# Fitting an antibody to an acidic patch on a thioesterase domain

The surface this antibody covers centres on a helix near the target's N-terminus, where small alanines and a phenylalanine sit among acidic side chains. Nearby strands and loops complete the patch. The target is a thioesterase domain-containing protein, and the binder is an antibody Fv. All structures and binding outcomes here are computed, not measured.

Target: MTVMTAAAIEEFLDEVFPQRQGTIEGVDEMRATMSLAIEDEHLRPGSCVSGPTLMGLADVCLYVAILAQVGPEPMAVTTDLNCHFLRRARGDRDLIANARIVKLGRRLAVGEVQLFSAGEEAPVALVTATYALPDGD

Starting design: VH: QVQLVQSGAEVKKPGASVKVSCKASGYNFRYEIMHWVRQAPGQGLEWMGRILPYLGIKKYAPRLQDRVTMTRDTSTSTVYMELSSLRSEDTAVYYCARKGLENDYGIAYWGQGTTVTVSS VL: DVVMTQSPLSLPVTLGQPASISCKSSQSLEFRRGRYLLNWFQQRPGQSPRRLIYEASKRDSGVPDRFSGSGSGTDFTLKISRVEAEDVGVYYCMQVGKNQDTFGQGTRLEIK

Predicted structure:
Amino acid sequence: MTVMTAAAIEEFLDEVFPQRQGTIEGVDEMRATMSLAIEDEHLRPGSCVSGPTLMGLADVCLYVAILAQVGPEPMAVTTDLNCHFLRRARGDRDLIANARIVKLGRRLAVGEVQLFSAGEEAPVALVTATYALPDGD
Amino acid sequence: QVQLVQSGAEVKKPGASVKVSCKASGYNFRYEIMHWVRQAPGQGLEWMGRILPYLGIKKYAPRLQDRVTMTRDTSTSTVYMELSSLRSEDTAVYYCARKGLENDYGIAYWGQGTTVTVSS
Amino acid sequence: DVVMTQSPLSLPVTLGQPASISCKSSQSLEFRRGRYLLNWFQQRPGQSPRRLIYEASKRDSGVPDRFSGSGSGTDFTLKISRVEAEDVGVYYCMQVGKNQDTFGQGTRLEIK
Repeated sequence: MTVMTAAAIEEFLDEVFPQRQGTIEGVDEMRATMSLAIEDEHLRPGSCVSGPTLMGLADVCLYVAILAQVGPEPMAVTTDLNCHFLRRARGDRDLIANARIVKLGRRLAVGEVQLFSAGEEAPVALVTATYALPDGD
Repeated sequence: QVQLVQSGAEVKKPGASVKVSCKASGYNFRYEIMHWVRQAPGQGLEWMGRILPYLGIKKYAPRLQDRVTMTRDTSTSTVYMELSSLRSEDTAVYYCARKGLENDYGIAYWGQGTTVTVSS
Repeated sequence: DVVMTQSPLSLPVTLGQPASISCKSSQSLEFRRGRYLLNWFQQRPGQSPRRLIYEASKRDSGVPDRFSGSGSGTDFTLKISRVEAEDVGVYYCMQVGKNQDTFGQGTRLEIK
């Protein structure tokens, strides 16, 4: 089970990270799903979703999965992010991120995120990332 | 099992303040949103606001925001709702309520209610 | 501010007959594609409210299957397929918003 619900995470992020993009579709044990409605600012030449947009949503989505497991943690930071761009990400539909925590330790969380153009089964990108978690009180 | 237990009934005069408490158990108090809802006699439900106890993050109904204050005490797992400058129309039953399932944004668990009567 | 309007405000029903309650919002309640943050509550006389439906159509745990919710956009409906004596009470819709939640005025269901 999670210790922080999607609604509570949204409220927390509105306070500490109001510039984030994407909405939380859901959280579950070790998992989160987010969506992002694509606007012109997210596109690259050729009307595809840009790499920075893909990586940004993946990063937030994994952070959301971590928050759902550990509670509010504003000082958690990404220490590593690797992205494999697999296919063109369509600019005419929502971008979907599915995060899974692979390892949740006391000081490090490691996860993977698959990104999809909405309605398509094949991922457009695969991300692996690590978060550093501060020592708890 | 989630339980929300509220403080007892209160009688107040116009112009006073009231502070109602809601003691929570059965979940992680600090990390979950608590709502306050009131119901005047014979009237419908009115949402007053919500608080996330972790940092005391609050949202208030616009009609009440100048008179309502929500606080918490994490050591006792208790949320408070204070309403100032009371008027006779503030006579109501006041409920604390907690949201539902992990992906559910609505209100699911209710306290027993606290009757506040404002009379001369 | 989102305004929630219920109709009818009073609903006398014969035991065993269907009942239908409408709730209309002043703005679309679409949270994401296909998800509408609309709850339905039942309040029996002298009791705290009890949730019946969340996300417009999802029945809460322990709620009898004679209760169903439907709708999209701005128009939502709660249906009771066969009204029972225990269904007497007031029914409220509620929208969940980023900055505030809003209840409808309530619909009082009574057995005639």

Residues are numbered sequentially along each chain, not by an antibody scheme.

## Variant 1

Problem: Heavy-chain Y54 rests against target F12 and P72, while heavy-chain K99 hydrogen-bonds to target T5 and touches A7. Is the Y54→E, K99→E variant predicted to bind worse than the starting design?

Solution: Yes, worse, so the start stays. No reliable pose emerges, but a charge at position 54 may suit its nonpolar neighbours poorly.

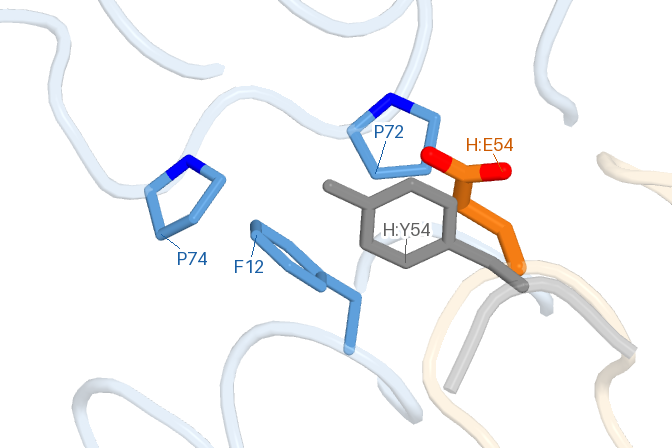
Heavy-chain Y54→E overlaid on the earlier pose, with the old side chain gray, the new one orange, and target F12, P72 and P74 blue. Each close-up shows one of several predicted models, with close polar atoms joined by dashes; the description keeps to bonds found in a majority of the models.

## Variant 2

Problem: Heavy-chain I57 lies against target F12 and E15, and light-chain K98 forms a salt bridge with target D14. Should I57→F with K98→Y count as a downgrade?

Solution: Yes, a large predicted downgrade. The binding geometry is uncertain, though extra bulk or the missing charge pair could be responsible.

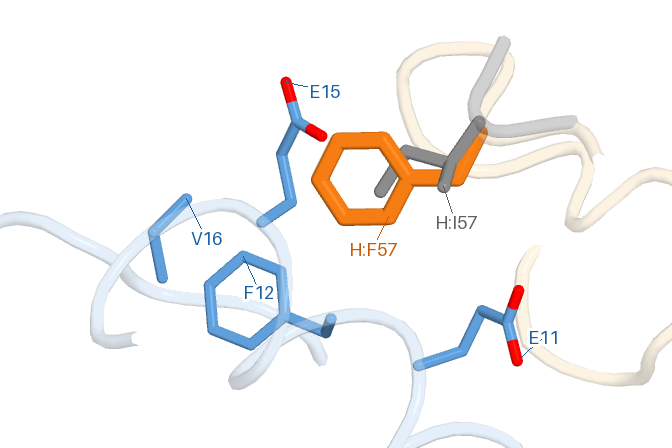
Heavy-chain I57→F overlaid on the earlier pose, beside target F12 and E15.

## Variant 3

Problem: Heavy-chain E32 hydrogen-bonds to target T5. Heavy-chain E102 hydrogen-bonds to target T2 and the A6 backbone, but sits near the like-charged D28. Does E32→Y with E102→I outperform the start?

Solution: No, it is predicted to underperform badly. Without a dependable pose, contacts cannot explain why.

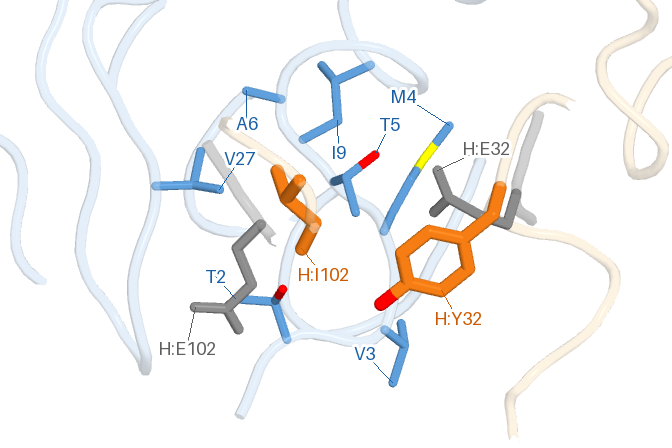
Heavy-chain E102→I and E32→Y overlaid on the earlier pose, near target T2, T5 and A6.

## Variant 4

Problem: Heavy-chain I33 contacts target A7, A8 and E11, and heavy-chain Y105 covers target A6, A7 and E10. Is the I33→L, Y105→R variant a worse binder?

Solution: No, it is predicted to be better, and becomes the best design so far. L33 keeps the same partners, while R105 forms a salt bridge with target E10 and hydrogen-bonds to the I24 backbone. Heavy-chain K99 loses its hydrogen bond to target T5. Matching the helix's negative charge plausibly helps, although neither substitution is tested alone.

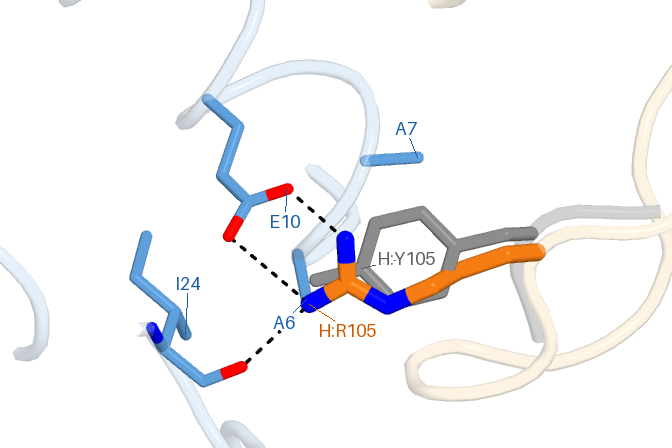
Heavy-chain Y105→R with target A6, A7, E10 and I24.

## Variant 5

Problem: Heavy-chain I57 now touches target E15, and heavy-chain E102 still bonds to target T2 and A6. Is I57→R with E102→I a step down from the best design so far?

Solution: Yes, a steep one in the prediction. R57 makes salt bridges with target E11 and E15, but heavy-chain K59 loses its packing against E11 and its bridge to D14. I102 keeps the backbone bond and meets target V27, giving up T2. The losses may outweigh the new charge pairs.

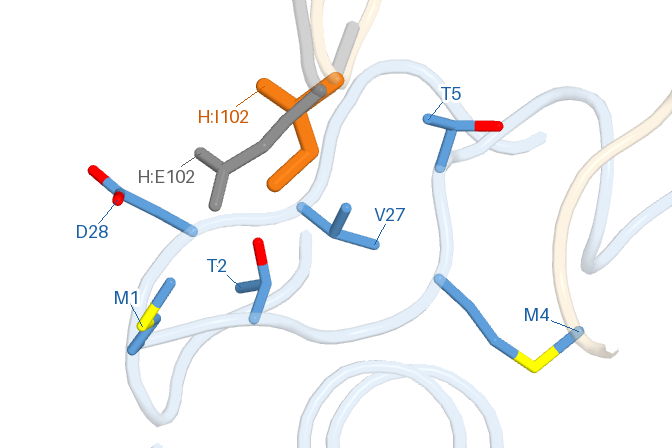
Heavy-chain E102→I with target T2, V27 and D28.

## Variant 6

Problem: Heavy-chain L33 sits against target A7, A8 and E11, and heavy-chain I57 against target E15. Is it correct that L33→M with I57→H improves binding?

Solution: No, predicted binding is far worse. The antibody cannot be placed reliably; perhaps these helix contacts depend on side-chain shape.

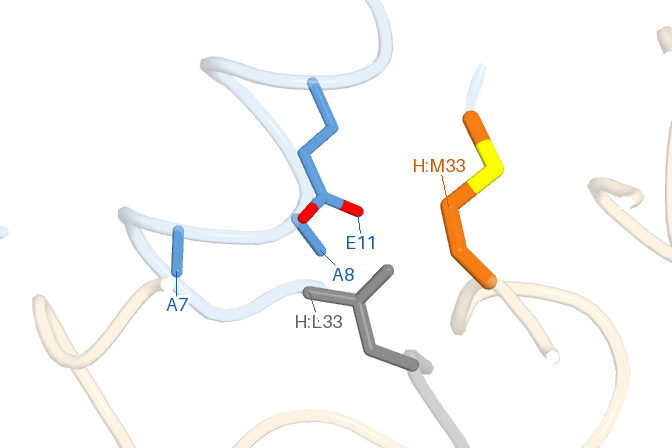
Heavy-chain L33→M with target A7, A8 and E11.

## Variant 7

Problem: Heavy-chain L52 touches target F12, and heavy-chain Y54 touches target P72. Does L52→K with Y54→R weaken binding?

Solution: Yes, it is predicted to be far worse. No trustworthy pose results, but two positive charges probably fit this hydrophobic spot poorly, even on an acidic target.

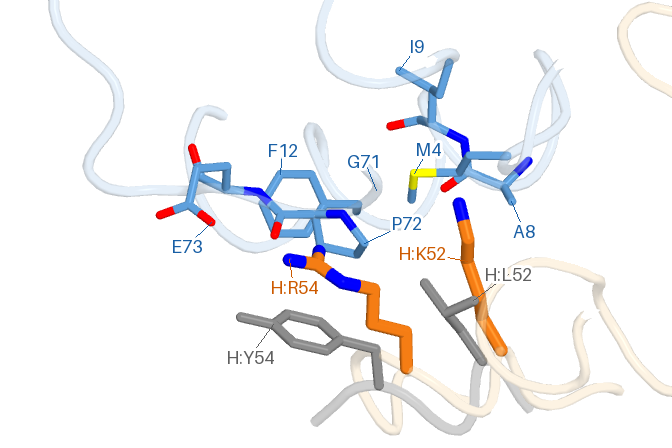
Heavy-chain Y54→R and L52→K overlaid on the earlier pose, near target F12 and P72.

## Variant 8

Problem: Heavy-chain L101 grazes target T5, while heavy-chain E102 bonds to target T2 and A6, close to D28. Should L101→D with E102→G be considered a downgrade?

Solution: No, it is a predicted upgrade, and both substitutions carry forward. D101 has no steady partner, and G102 only brushes target T5. Heavy-chain Y31 and E32 lose their packing against target G71 and T5, respectively, while heavy-chain K99 gains contact with T5. Relief of repulsion from target D28 may outweigh the lost bonds.

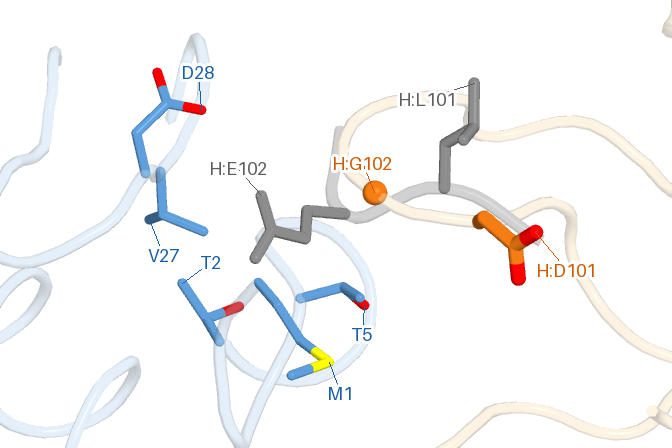
Heavy-chain E102→G and L101→D with target T2, T5 and D28.

## Variant 9

Problem: Heavy-chain E32 and G102 now both just skim target T5. Does E32→Y with G102→E beat the best design so far?

Solution: No, it is computed to fall far behind, with no settled pose. Returning glutamate near target D28, now beside heavy-chain D101, may concentrate too much negative charge.

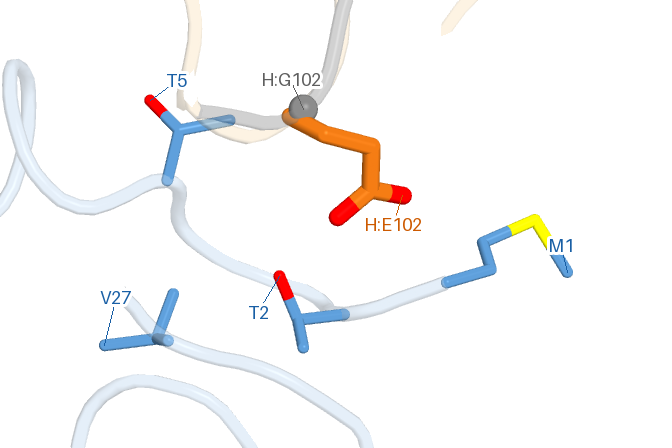
Heavy-chain G102→E overlaid on the earlier pose, near target T2, T5 and V27.

## Variant 10

Problem: Heavy-chain L33 contacts target A7 and E11, and heavy-chain G102 lightly touches target T5. Is the L33→V, G102→S variant worse at binding?

Solution: Yes, it is predicted to be much worse. Its placement is unclear, but valine may fall short of the helix, or the loop may need glycine's flexibility.

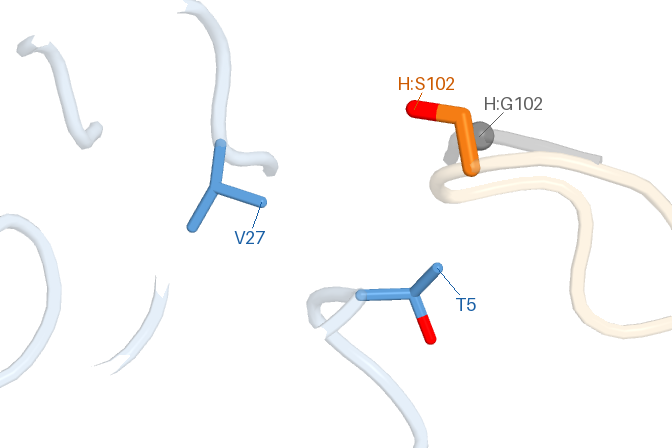
Heavy-chain G102→S overlaid on the earlier pose, near target T5 and V27.

## Variant 11

Problem: Heavy-chain I57 meets target E15, while heavy-chain R105 engages target A7, E10 and the I24 backbone. Would I57→F with R105→V be a downgrade?

Solution: Yes, a large predicted one, without a reliable pose. Valine cannot reproduce arginine's salt bridge or side-chain hydrogen bond, and phenylalanine may also contribute.

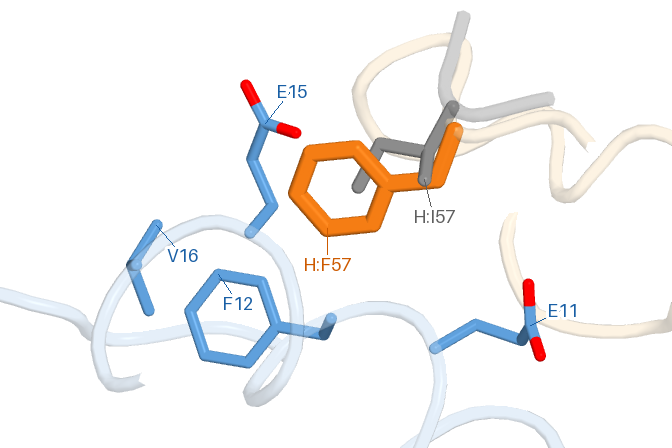
Heavy-chain I57→F overlaid on the earlier pose, near target E11, F12 and E15.

## Variant 12

Problem: Heavy-chain N28 scarcely reaches target V3, and heavy-chain I57 leans on target E15. Is it fair to say that N28→M with I57→L performs better?

Solution: No, modelled binding is far poorer. The pose is uncertain, and the earlier contacts do not explain so large a drop.

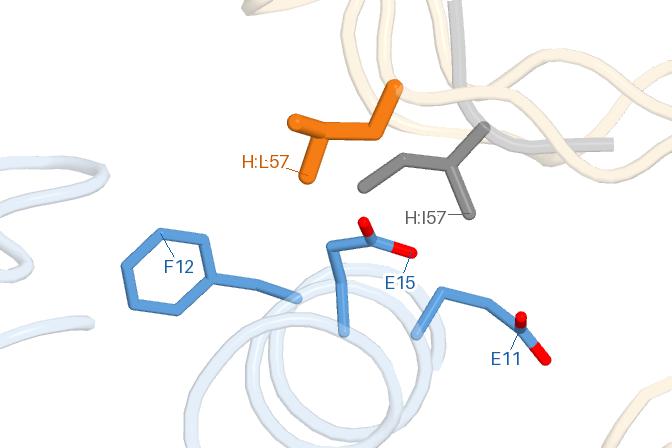
Heavy-chain I57→L with target E11, F12 and E15.

## Variant 13

Problem: Heavy-chain E32 grazes target T5, and heavy-chain K99 lies against target T5 and A7. Does the E32→Y, K99→E variant bind worse?

Solution: No, it is predicted to be far better, and becomes the best design so far. Both new residues press against target T5, and E99 hydrogen-bonds to it. Heavy-chain G102 gains a backbone bond to target A6 and light-chain R32 contacts target T23, while heavy-chain R105 leaves target A7.

A closer fit around T5 is the likely reason. Both substitutions appear in earlier losing variants, so their value may depend on each other or on the surrounding residues.

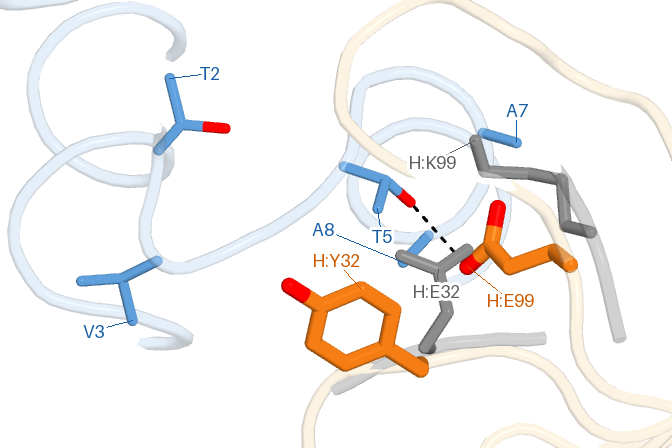
Heavy-chain K99→E and E32→Y with target T5, A7 and A8.

## Variant 14

Problem: Heavy-chain Y54 contacts target F12 and P72. Light-chain R33 forms a salt bridge with target D94 and touches I96. Is Y54→M with R33→L a step backward?

Solution: Yes, a predicted downgrade, so neither is kept. M54 retains only target P72, although heavy-chain L55 picks up F12 and heavy-chain D101 reaches target M1. Light-chain L33 rests on target E25. Losing the aromatic contact or the salt bridge could explain the decline.

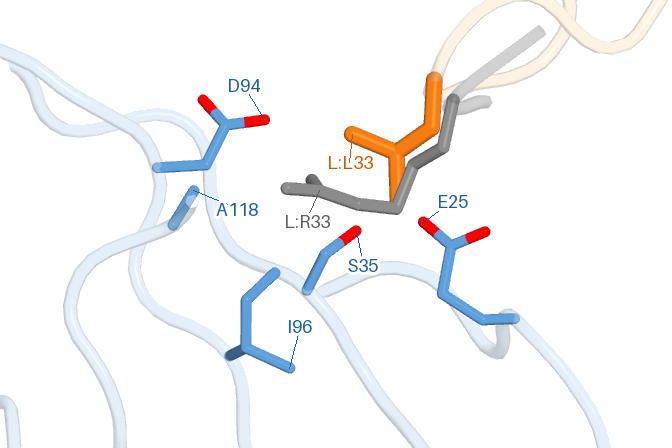
Light-chain R33→L with target E25, D94 and I96.

## What this target wants

The best design overall is variant 13, predicted to bind far better than the start. It carries heavy-chain E32→Y, I33→L, K99→E, L101→D, E102→G and Y105→R.

Final design: VH: QVQLVQSGAEVKKPGASVKVSCKASGYNFRYYLMHWVRQAPGQGLEWMGRILPYLGIKKYAPRLQDRVTMTRDTSTSTVYMELSSLRSEDTAVYYCAREGDGNDRGIAYWGQGTTVTVSS VL: DVVMTQSPLSLPVTLGQPASISCKSSQSLEFRRGRYLLNWFQQRPGQSPRRLIYEASKRDSGVPDRFSGSGSGTDFTLKISRVEAEDVGVYYCMQVGKNQDTFGQGTRLEIK

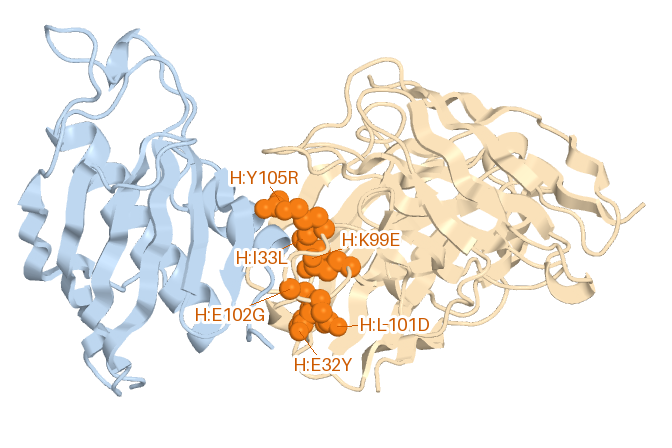
The final complex, with the target pale blue, the binder pale orange and side chains that differ from the start as orange spheres.

The predictions favor positive side chains facing the target's acids. Heavy-chain R105 pairs with target E10, and heavy-chain R50 and K59 with E11. Light-chain K98 meets target D14, while light-chain R32 and R33 between them cover target E25 and D94.

Elsewhere they favor nonpolar or aromatic packing: heavy-chain L33 and I57 along the helix, and heavy-chain Y31, L52 and Y54 across target V3, F12 and P72. Around target T5 and A6, the preferred heavy-chain combination is an aromatic ring at 32, a hydrogen-bond acceptor at 99 and glycine at 102.

The predictions discourage charges at heavy-chain 52 and 54, an acid close to target D28, and replacing heavy-chain I57, since every variant that does so fares far worse. Because all substitutions come in pairs, these preferences are firmer for combinations than for any single residue.